# A nanobody against phosphopantetheine adenylyltransferase

The target, phosphopantetheine adenylyltransferase from Lactobacillaceae: MTKAVFPGSFDPLTNGHLDIINRASRLFDHLVVVVGYNNQKKSWIDVNKRVDLIQRSVDRLTNVSVLSTTGLIVDLMEQIDAQVIIRGVRNTNDFDAEKSLANFNRQLGSDIDTVLIPTTTNFESLSSTRVRELYHFKKSVKNYVPQPVFDFINEKRGLDEK

The starting nanobody, numbered sequentially along the chain: QVQLQESGGGLEQPGGSLRLSCATSGVVSFIRRQGWYRQAPGKQRELVATFPDFKKSEYADFVEGRFTISRDNAKNTVYLQMNGLRPEDTAVYYCHAEVWSSRRNKFEDYWGQGTQVTVSS

Backbone model:
Amino acid sequence: MTKAVFPGSFDPLTNGHLDIINRASRLFDHLVVVVGYNNQKKSWIDVNKRVDLIQRSVDRLTNVSVLSTTGLIVDLMEQIDAQVIIRGVRNTNDFDAEKSLANFNRQLGSDIDTVLIPTTTNFESLSSTRVRELYHFKKSVKNYVPQPVFDFINEKRGLDEK
Amino acid sequence: QVQLQESGGGLEQPGGSLRLSCATSGVVSFIRRQGWYRQAPGKQRELVATFPDFKKSEYADFVEGRFTISRDNAKNTVYLQMNGLRPEDTAVYYCHAEVWSSRRNKFEDYWGQGTQVTVSS
């Protein structure tokens, strides 16, 4: 059985992430989406809400699970018996950064490999940061995020403006 | 906080059947293993059956093919179908889950309150 992890902050989950999740879920027996977070660092969306939104966005995918961690991804992978890290790459800057991180993780866990999946052209300029910017400038995030995330962001917008 | 609630216990005759249920509620991030343990009077709690994450179900040797564990993910419920009951199956049956704790960065064990199964002799 081949188990892979897809780590990220997912603050928020985007359609670019969902595309990678869908594609990776067809390549591996089990995909675990891992929300990494730092208790000392302020996030835009609470980690428990991020997990919930991801779960609702992937609930039709029977081989996808979602969890969160504050520790190193390689330590989690050992505990859940996962062998592969999935990362999306949008451009050459992403590739260079992800290659460096992959080398670091391989040094920590010798049986771990990283698989890089190129993002679809449509999503090359899409990131959680871009979504947060659109929100800040009061622009719609429709078409950039899955429906559960869109609904949550609209509810959040209403509460923040009151 | 994860909560486990068992049901379906009772009194049965030798050779009879019971179906135990374990409903899971609360905020659950990831379950690695879920299943059933039992404890007879004066004895240690012992494994009956487990349902590991995406793996084959595992059974204690004494089950001898008589019990079947299953899961209904839509209801967050795990079942234990018990057939061919024997007096030695008399025990309190506990639901158990290993759930990922993001705060402690490890798996933690959760237990239900137990349901009594009694098989007359």
């Amino acid at each position: 059985m081949t188990k892979a992890v897809f780590p990220g902050s997912f603050d928020p989950l985007t359609n670019g992430h969902l595309d990678i999740i869908n594609r990776a879920s067809r390549l591996f027996d089990h995909l675990v989406v891992v929300v990494g977070y730092n208790n000392q660092k302020k996030s835009w969306i609470d980690v428990n809400k991020r997990v919930d939104l991801i779960q609702r966005s992937v609930d039709r995918l029977t081989n996808v699970s979602v969890l969160s961690t504050t520790g190193l991804i390689v330590d989690l992978m050992e505990q859940i018996d996962a062998q592969v890290i999935i990362r999306g790459v949008r451009n050459t800057n992403d590739f260079d950064a992800e290659k460096s991180l992959a080398n670091f993780n391989r040094q920590l866990g010798s049986d771990i490999d990283t698989v890089l999946i190129p993002t679809t052209t449509n999503f090359e300029s899409l990131s959680s940061t871009r979504v947060r910017e659109l929100y800040h400038f009061k622009k719609s995030v429709k078409n950039y995020v899955p429906q559960p995330v869109f609904d949550f962001i609209n509810e959040k917008r209403g509460l923040d403006e009151k | 906080q994860v909560q486990l609630q068992e049901s379906g216990g009772g009194l049965e005759q030798p050779g009879g059947s019971l179906r135990l249920s374990c409903a899971t509620s609360g905020v659950v991030s990831f379950i690695r293993r879920q299943g059933w343990y039992r404890q007879a009077p004066g004895k240690q709690r012992e494994l009956v059956a487990t349902f590991p994450d995406f793996k084959k179900s595992e059974y204690a040797d004494f089950v001898e093919g008589r019990f079947t564990i299953s899961r209904d993910n839509a209801k967050n419920t795990v079942y234990l179908q018990m057939n061919g009951l024997r007096p030695e199956d008399t025990a309190v049956y506990y639901c158990h889950a290993e759930v990922w704790s993001s705060r402690r960065n490890k798996f933690e064990d959760y237990w239900g309150q137990g349901t009594q199964v009694t098989v007359s002799s």

All structures and effects described here are computed, and none has been measured in an experiment.

## CDR3 and the target surface around Ser68

The first mutant combines Ser102Asn and Phe107Leu in CDR3 and is predicted to improve binding. The starting nanobody has no reliable placement on the target, whereas this one does. Asn102 lies against the target's Leu67 and Ser68, hydrogen-bonding to Ser68 and its backbone, while Leu107 rests on Gln79 in a target helix. An amide is a natural partner for exposed strand backbone, but either change could be responsible. This mutant becomes the template.

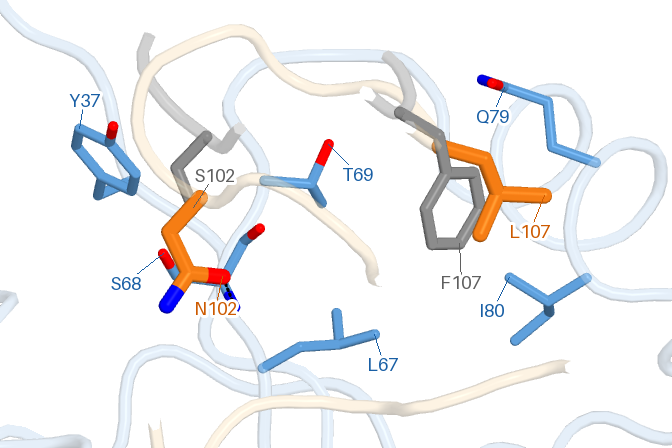
Ser102Asn and Phe107Leu near target Leu67, Ser68 and Gln79, with old side chains gray, new ones orange and target residues blue. These views use one predicted model apiece and draw its polar contacts as dashes; the text goes by what most predictions agree on, which may be fewer bonds.

Arg32Trp in CDR1, together with Asn105Lys and Leu107Val in CDR3, ranks far lower. In the template, Arg32 hydrogen-bonds to the backbone of target Gln79, Leu107 leans on that same residue, and Asn105 bonds to target Thr69 and the backbone of Thr70. The mutant has no well-defined pose, perhaps because it disturbs all these attachments at once.

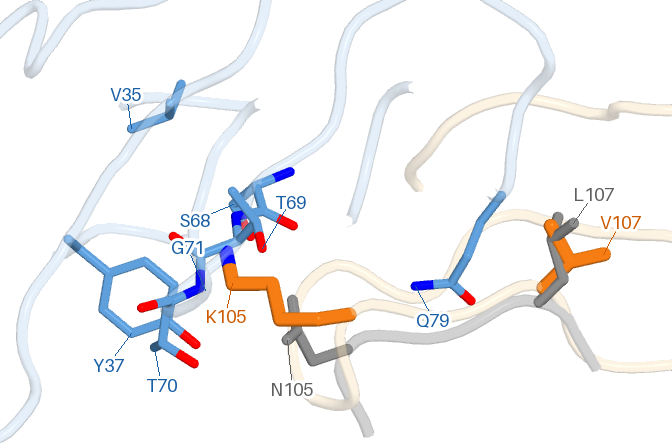
Asn105Lys and Leu107Val, overlaid on the template's pose, near target Thr69, Thr70 and Gln79.

## CDR1 and CDR2 on the target's strands

Phe30Leu and Arg32Val in CDR1, with Asp53Gln in CDR2, are predicted to destabilize the complex severely. The nanobody's Phe30 spans target His30, Val32, Ser65 and Leu67 on the strands and reaches helical Ile80, while Asp53 forms a salt bridge with target Lys3. Leucine offers less surface, valine lacks the hydrogen-bonding side chain of Arg32, and glutamine has no charge. Any of these could explain why the placement becomes uncertain.

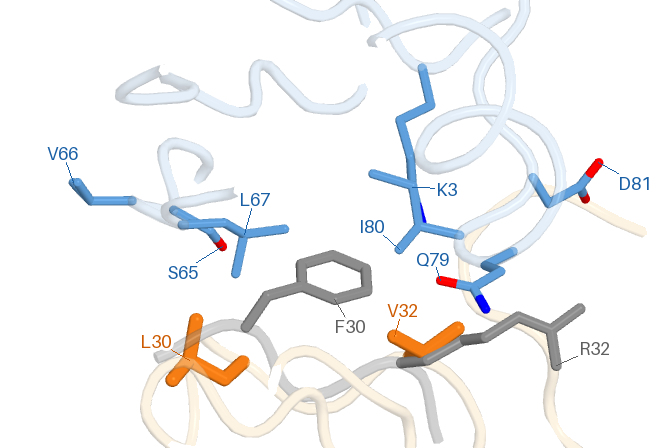
Phe30Leu and Arg32Val near target Lys3, Leu67, Gln79 and Ile80.

The next mutant, Phe30Glu with Phe54Lys and Trp100Tyr, underperforms badly in silico. In the template, Trp100 of CDR3 covers target Leu67, Leu76, Gln79 and Ile80 and bonds to the Ser68 backbone, while Phe54 of CDR2 sits against target His30, Thr62 and Asn63. No convincing pose remains. A carboxylate and a smaller ring probably suit the hydrophobic patch around Leu67 poorly, though their effects cannot be separated from that of Lys54.

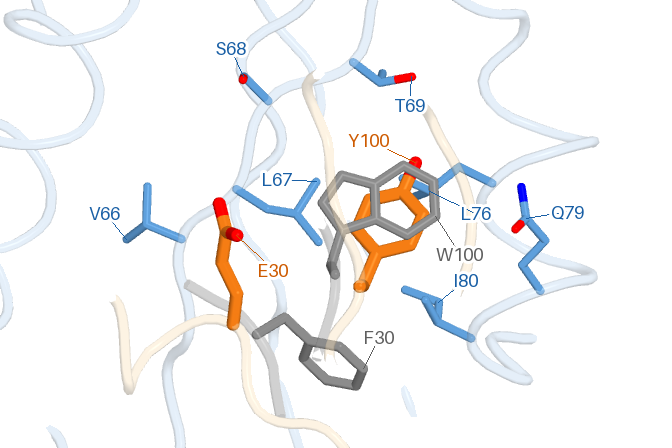
Trp100Tyr and Phe30Glu, superposed on the template's pose, near target Leu67, Ser68, Leu76 and Ile80.

## The helix end at Gln79

Pairing Ser29Thr with Arg32Leu in CDR1 is predicted to impair binding. Ser29 only grazes target Val66, so the more obvious loss is the hydrogen bond from Arg32 to the target's Gln79 backbone, which a leucine side chain cannot make. The mutant cannot be placed reliably, however, and the branched threonine may contribute too.

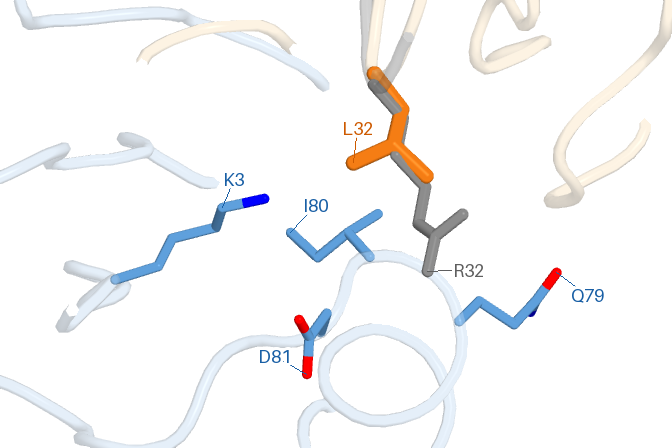
Arg32Leu near target Lys3, Gln79, Ile80 and Asp81.

Arg32Asn on its own is predicted to be tolerated, ranking about level with the template. Asparagine gives up the backbone bond and merely brushes target Lys3, Gln79 and Ile80. Elsewhere, Asp53 gains a hydrogen bond to target His30, and Trp100 loses contact with Ile80. The arginine's bond thus appears dispensable, at least with a polar replacement. The template keeps Arg32.

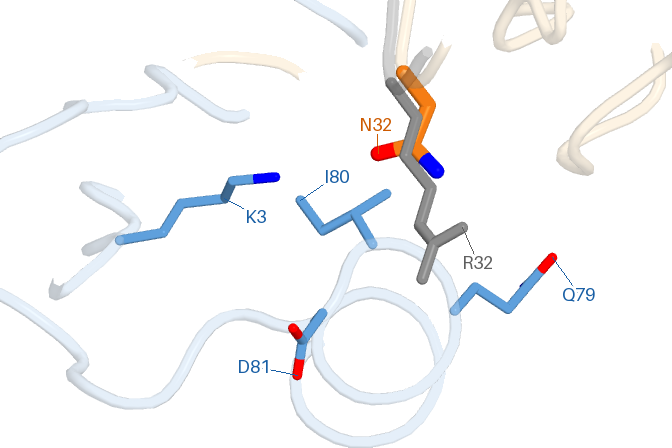
Arg32Asn beside target Lys3, Gln79 and Ile80.

## The Leu67 patch and its polar rim

A large drop in rank follows from combining Phe30Trp, Trp100Asn and Asn102Trp. All three original residues touch target Leu67, and the latter two bond to the Ser68 backbone. The mutant has no dependable pose. Plausibly, asparagine is too small to cover the patch from position 100, while tryptophan fits poorly at 30 or 102, but no single change can be blamed.

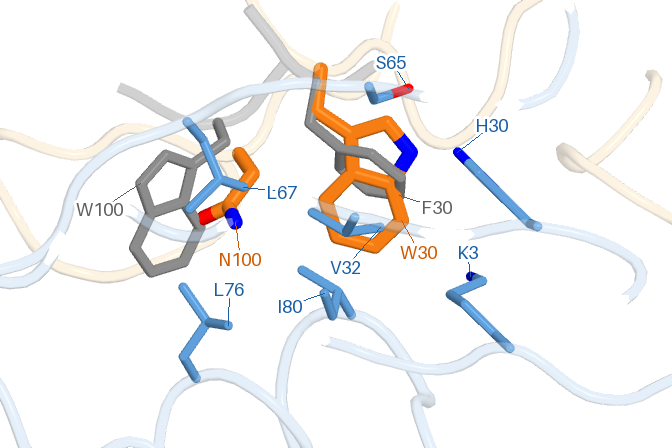
Phe30Trp and Trp100Asn, laid over the template's pose, near target Val32, Leu67, Leu76 and Ile80.

Lys55Ile, a single change in CDR2, is predicted to be damaging. Lys55 rests against target Met1, and with isoleucine the placement becomes uncertain. That modest contact hardly explains the result, although a branched hydrophobic residue may suit this loop less well than a flexible, charged one.

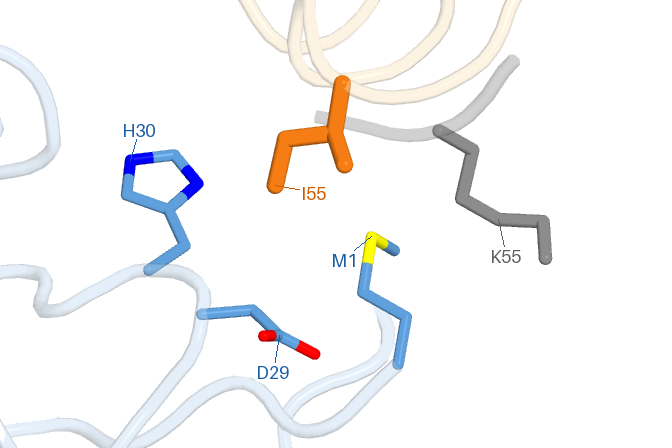
Lys55Ile near target Met1, Asp29 and His30.

With Phe30Tyr alone, the nanobody outperforms the template in silico. The ring stays on target Val32, Ser65, Leu67 and Ile80, giving up His30, and a hydrogen bond to Lys3 appears, presumably through the added hydroxyl. The neighbours adjust: Arg32 now lies against Ile80 as Trp100 leaves it, Phe54 meets Lys3, and Leu107 gains a backbone hydrogen bond with Gln79. Tyr30 is carried into the new template.

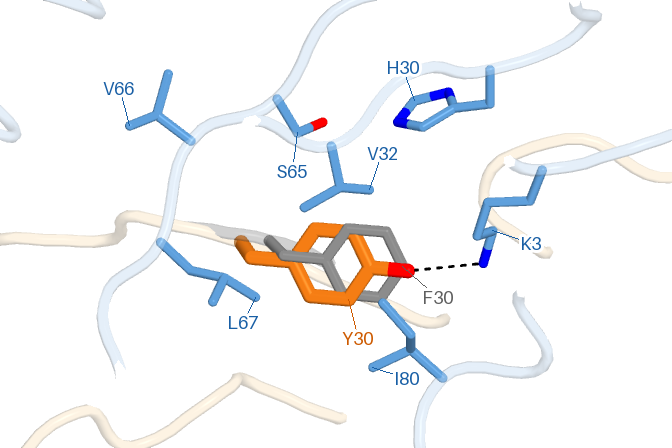
Phe30Tyr among target Lys3, His30, Val32, Ser65, Leu67 and Ile80.

Ser29Tyr plus Asp53Lys is predicted to impair binding greatly. Ser29 lightly touches target Val51, Gln55, Val66 and Leu67, where there may be little room for a ring. Lys53 replaces the acidic partner of target Lys3 with a like charge. Crowding, repulsion or both could account for the lack of a clear pose.

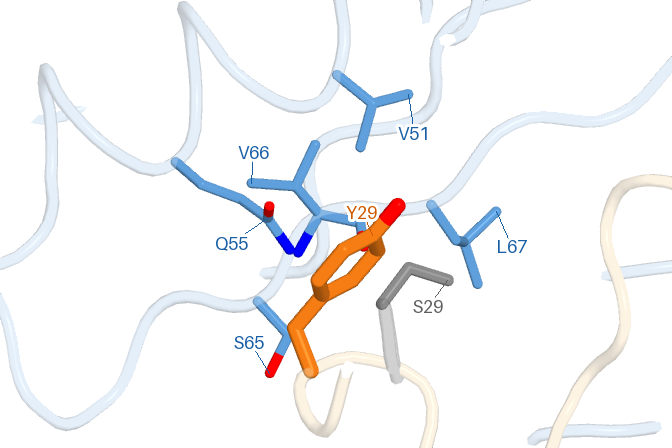
Ser29Tyr, overlaid on the template's pose, near target Val51, Gln55, Val66 and Leu67.

## CDR2 and the region around Lys3

Tyr30Phe, now accompanied by Phe54Gly and Lys56Pro, is predicted to stabilize the complex. The restored phenylalanine loses the hydrogen bond to target Lys3 but packs against both Lys3 and His30, along with the rest of its patch. Gly54 only skims target Met1, where Phe54 had covered Met1, Lys3 and His30, and residue 56 has no lasting contact before or after.

Meanwhile, Asp53 gains a hydrogen bond to target His30, Asn102 packs against Leu67, and Leu107 against Gln79, although Asn105 and Leu107 lose their backbone bonds with Gln79. Glycine and proline may reshape CDR2 favourably, but the contacts do not establish this. All three changes enter the template.

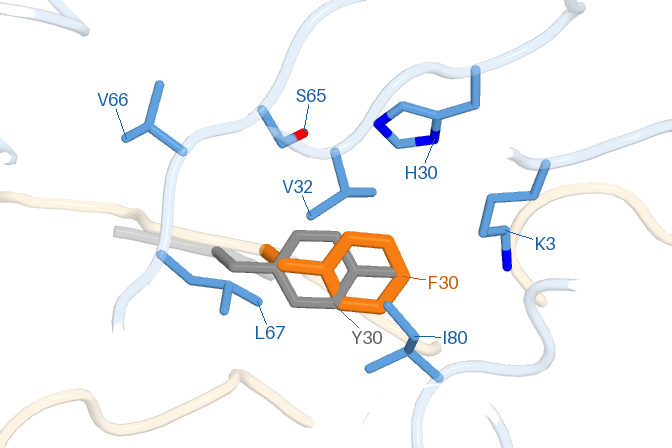
Tyr30Phe among target Lys3, His30, Val32, Ser65, Leu67 and Ile80.

Asp53Gln, this time alone, ranks far below the template. Glutamine still hydrogen-bonds to target Lys3 and His30, but the salt bridge is gone, and the nanobody's Phe30 no longer packs against His30. Hydrogen bonding evidently is not enough here: the negative charge probably matters, and the shorter side chain may as well.

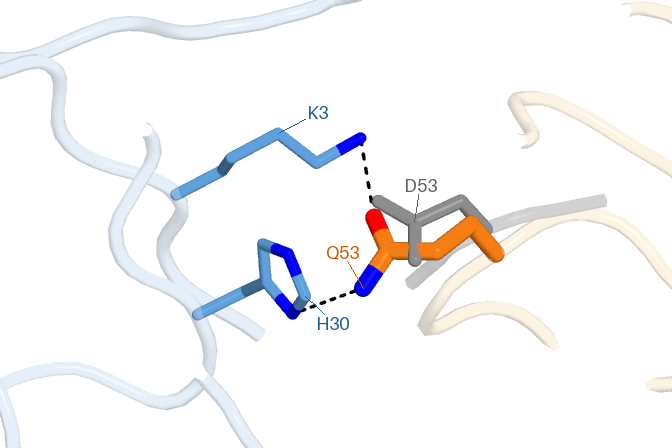
Asp53Gln beside target Lys3 and His30.

## Position 30 and the Asp81 side of the site

Together, Phe30Tyr, Asp53Gln and Lys55Arg are predicted to be highly damaging. In this template, Lys55 forms a salt bridge with target Asp81, complementing the one between Asp53 and Lys3. The mutant has no trustworthy pose. Gln53 is already costly alone, so the result says little about the other two changes.

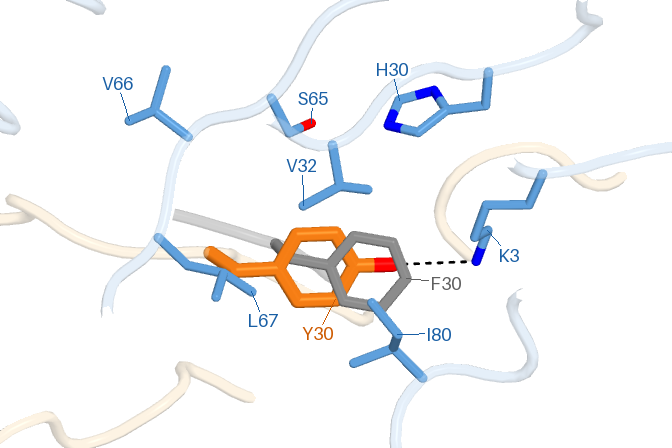
Phe30Tyr near target Lys3, His30, Val32 and Leu67.

Phe30Tyr and Lys55Arg, with Asp53 left in place, also underperform by a wide margin in silico. Tyr30 hydrogen-bonds to target Lys3 and keeps the ring's other contacts, but Arg55 loses Asp81 and barely reaches Met1. The missing salt bridge is one likely cost, though the tyrosine may be another.

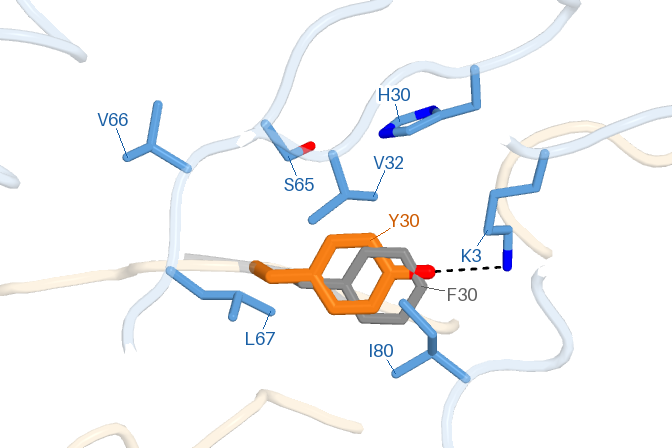
Phe30Tyr with target Lys3, Ser65, Leu67 and Ile80 around it.

For Phe30Tyr with Gly54Lys, the prediction is a strongly destabilized complex. Tyr30 again bonds to target Lys3 but slips off Val32, and Lys54 makes only glancing contact with target Asp29 and His30. Poorer ring packing or the loss of glycine's conformational freedom could be responsible.

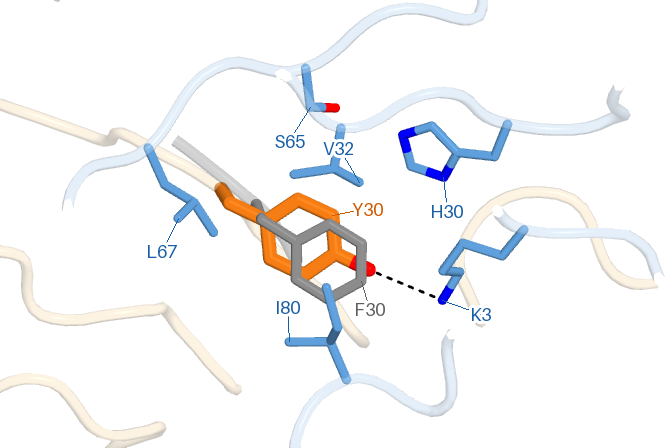
Phe30Tyr near target Lys3, Val32, Leu67 and Ile80.

Arg32Asn combined with Lys55Arg ranks lower than the template. Arg55 keeps the salt bridge to target Asp81, while Asn32 trades the Gln79 backbone bond for faint contacts with Lys3, Gln79 and Ile80. Asn32 was tolerated earlier, so either it costs more in this template or arginine is an imperfect substitute for Lys55.

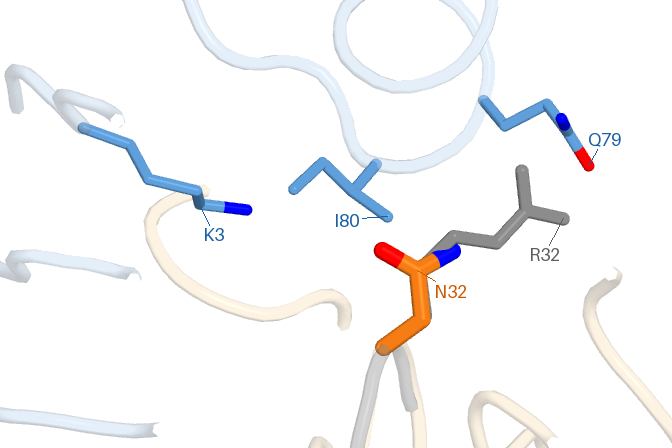
Arg32Asn near target Lys3, Gln79 and Ile80.

A mutant carrying Phe30Tyr, Arg32Asn and Lys55Arg ranks far lower than the template. Tyr30 bonds to target Lys3 but leaves His30, Asn32 settles on Ile80, and Arg55 holds Asp81 while bonding to the Met1 backbone. Asp53 and Pro56 gain packing on target His30 and Met1, respectively, but Ser29 and Asn102 both lose Leu67. Only Tyr30 distinguishes this mutant from the previous one, so tyrosine appears to be a liability in this setting, despite its earlier benefit.

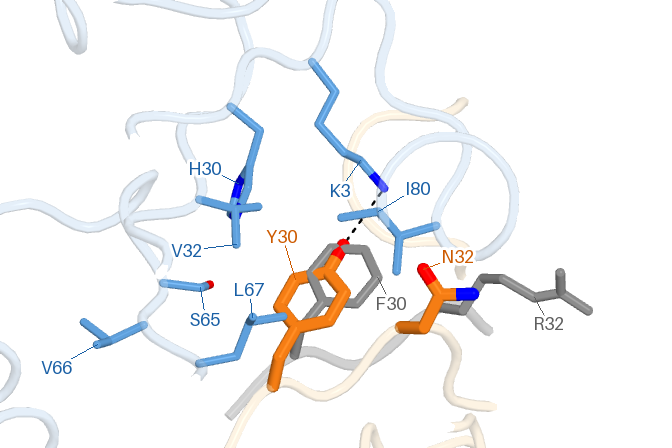
Phe30Tyr and Arg32Asn near target Lys3, His30, Leu67, Gln79 and Ile80.

## The interface as a whole

The highest-ranking design carries Phe54Gly, Lys56Pro, Ser102Asn and Phe107Leu, with the original Phe30 restored. It ranks far above the starting nanobody, and its interface is predicted with moderate confidence.

Its sequence: QVQLQESGGGLEQPGGSLRLSCATSGVVSFIRRQGWYRQAPGKQRELVATFPDGKPSEYADFVEGRFTISRDNAKNTVYLQMNGLRPEDTAVYYCHAEVWSNRRNKLEDYWGQGTQVTVSS

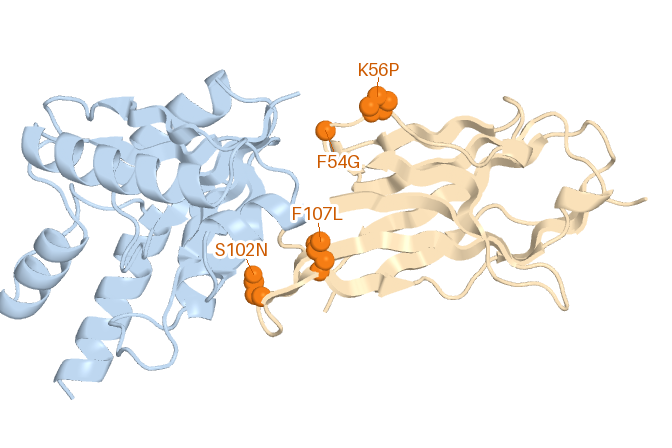
The whole final complex, with the target pale blue, the nanobody pale orange and side chains that differ from the start as orange spheres.

The predictions favor an aromatic centre, with the nanobody's Phe30 and Trp100 covering the target patch around Val32, Leu67, Leu76 and Ile80. Small polar residues flank it: Ser29 against target Leu67, Asn102 bonding to Ser68, and Asn105 to Thr69 and Thr70. Leu107 and Arg32 hold target Gln79, though asparagine can stand in at 32 in an earlier template. Much of this rests on mutants with several changes.

The clearest individual preferences are in CDR2: an acidic Asp53 facing target Lys3 and His30, and Lys55, which pairs with target Asp81. Gly54 and Pro56 accompany the best arrangement while scarcely touching the target.

The predictions argue against neutralizing or reversing the charge at 53, placing isoleucine at 55, or stripping aromatic surface from the centre. Every mutant with a hydrophobic residue at 32 or arginine at 55 also ranks lower, always alongside other changes. At position 30 the choice appears to depend on CDR2: tyrosine is favored with the original loop, and phenylalanine with the loop carrying Gly54 and Pro56.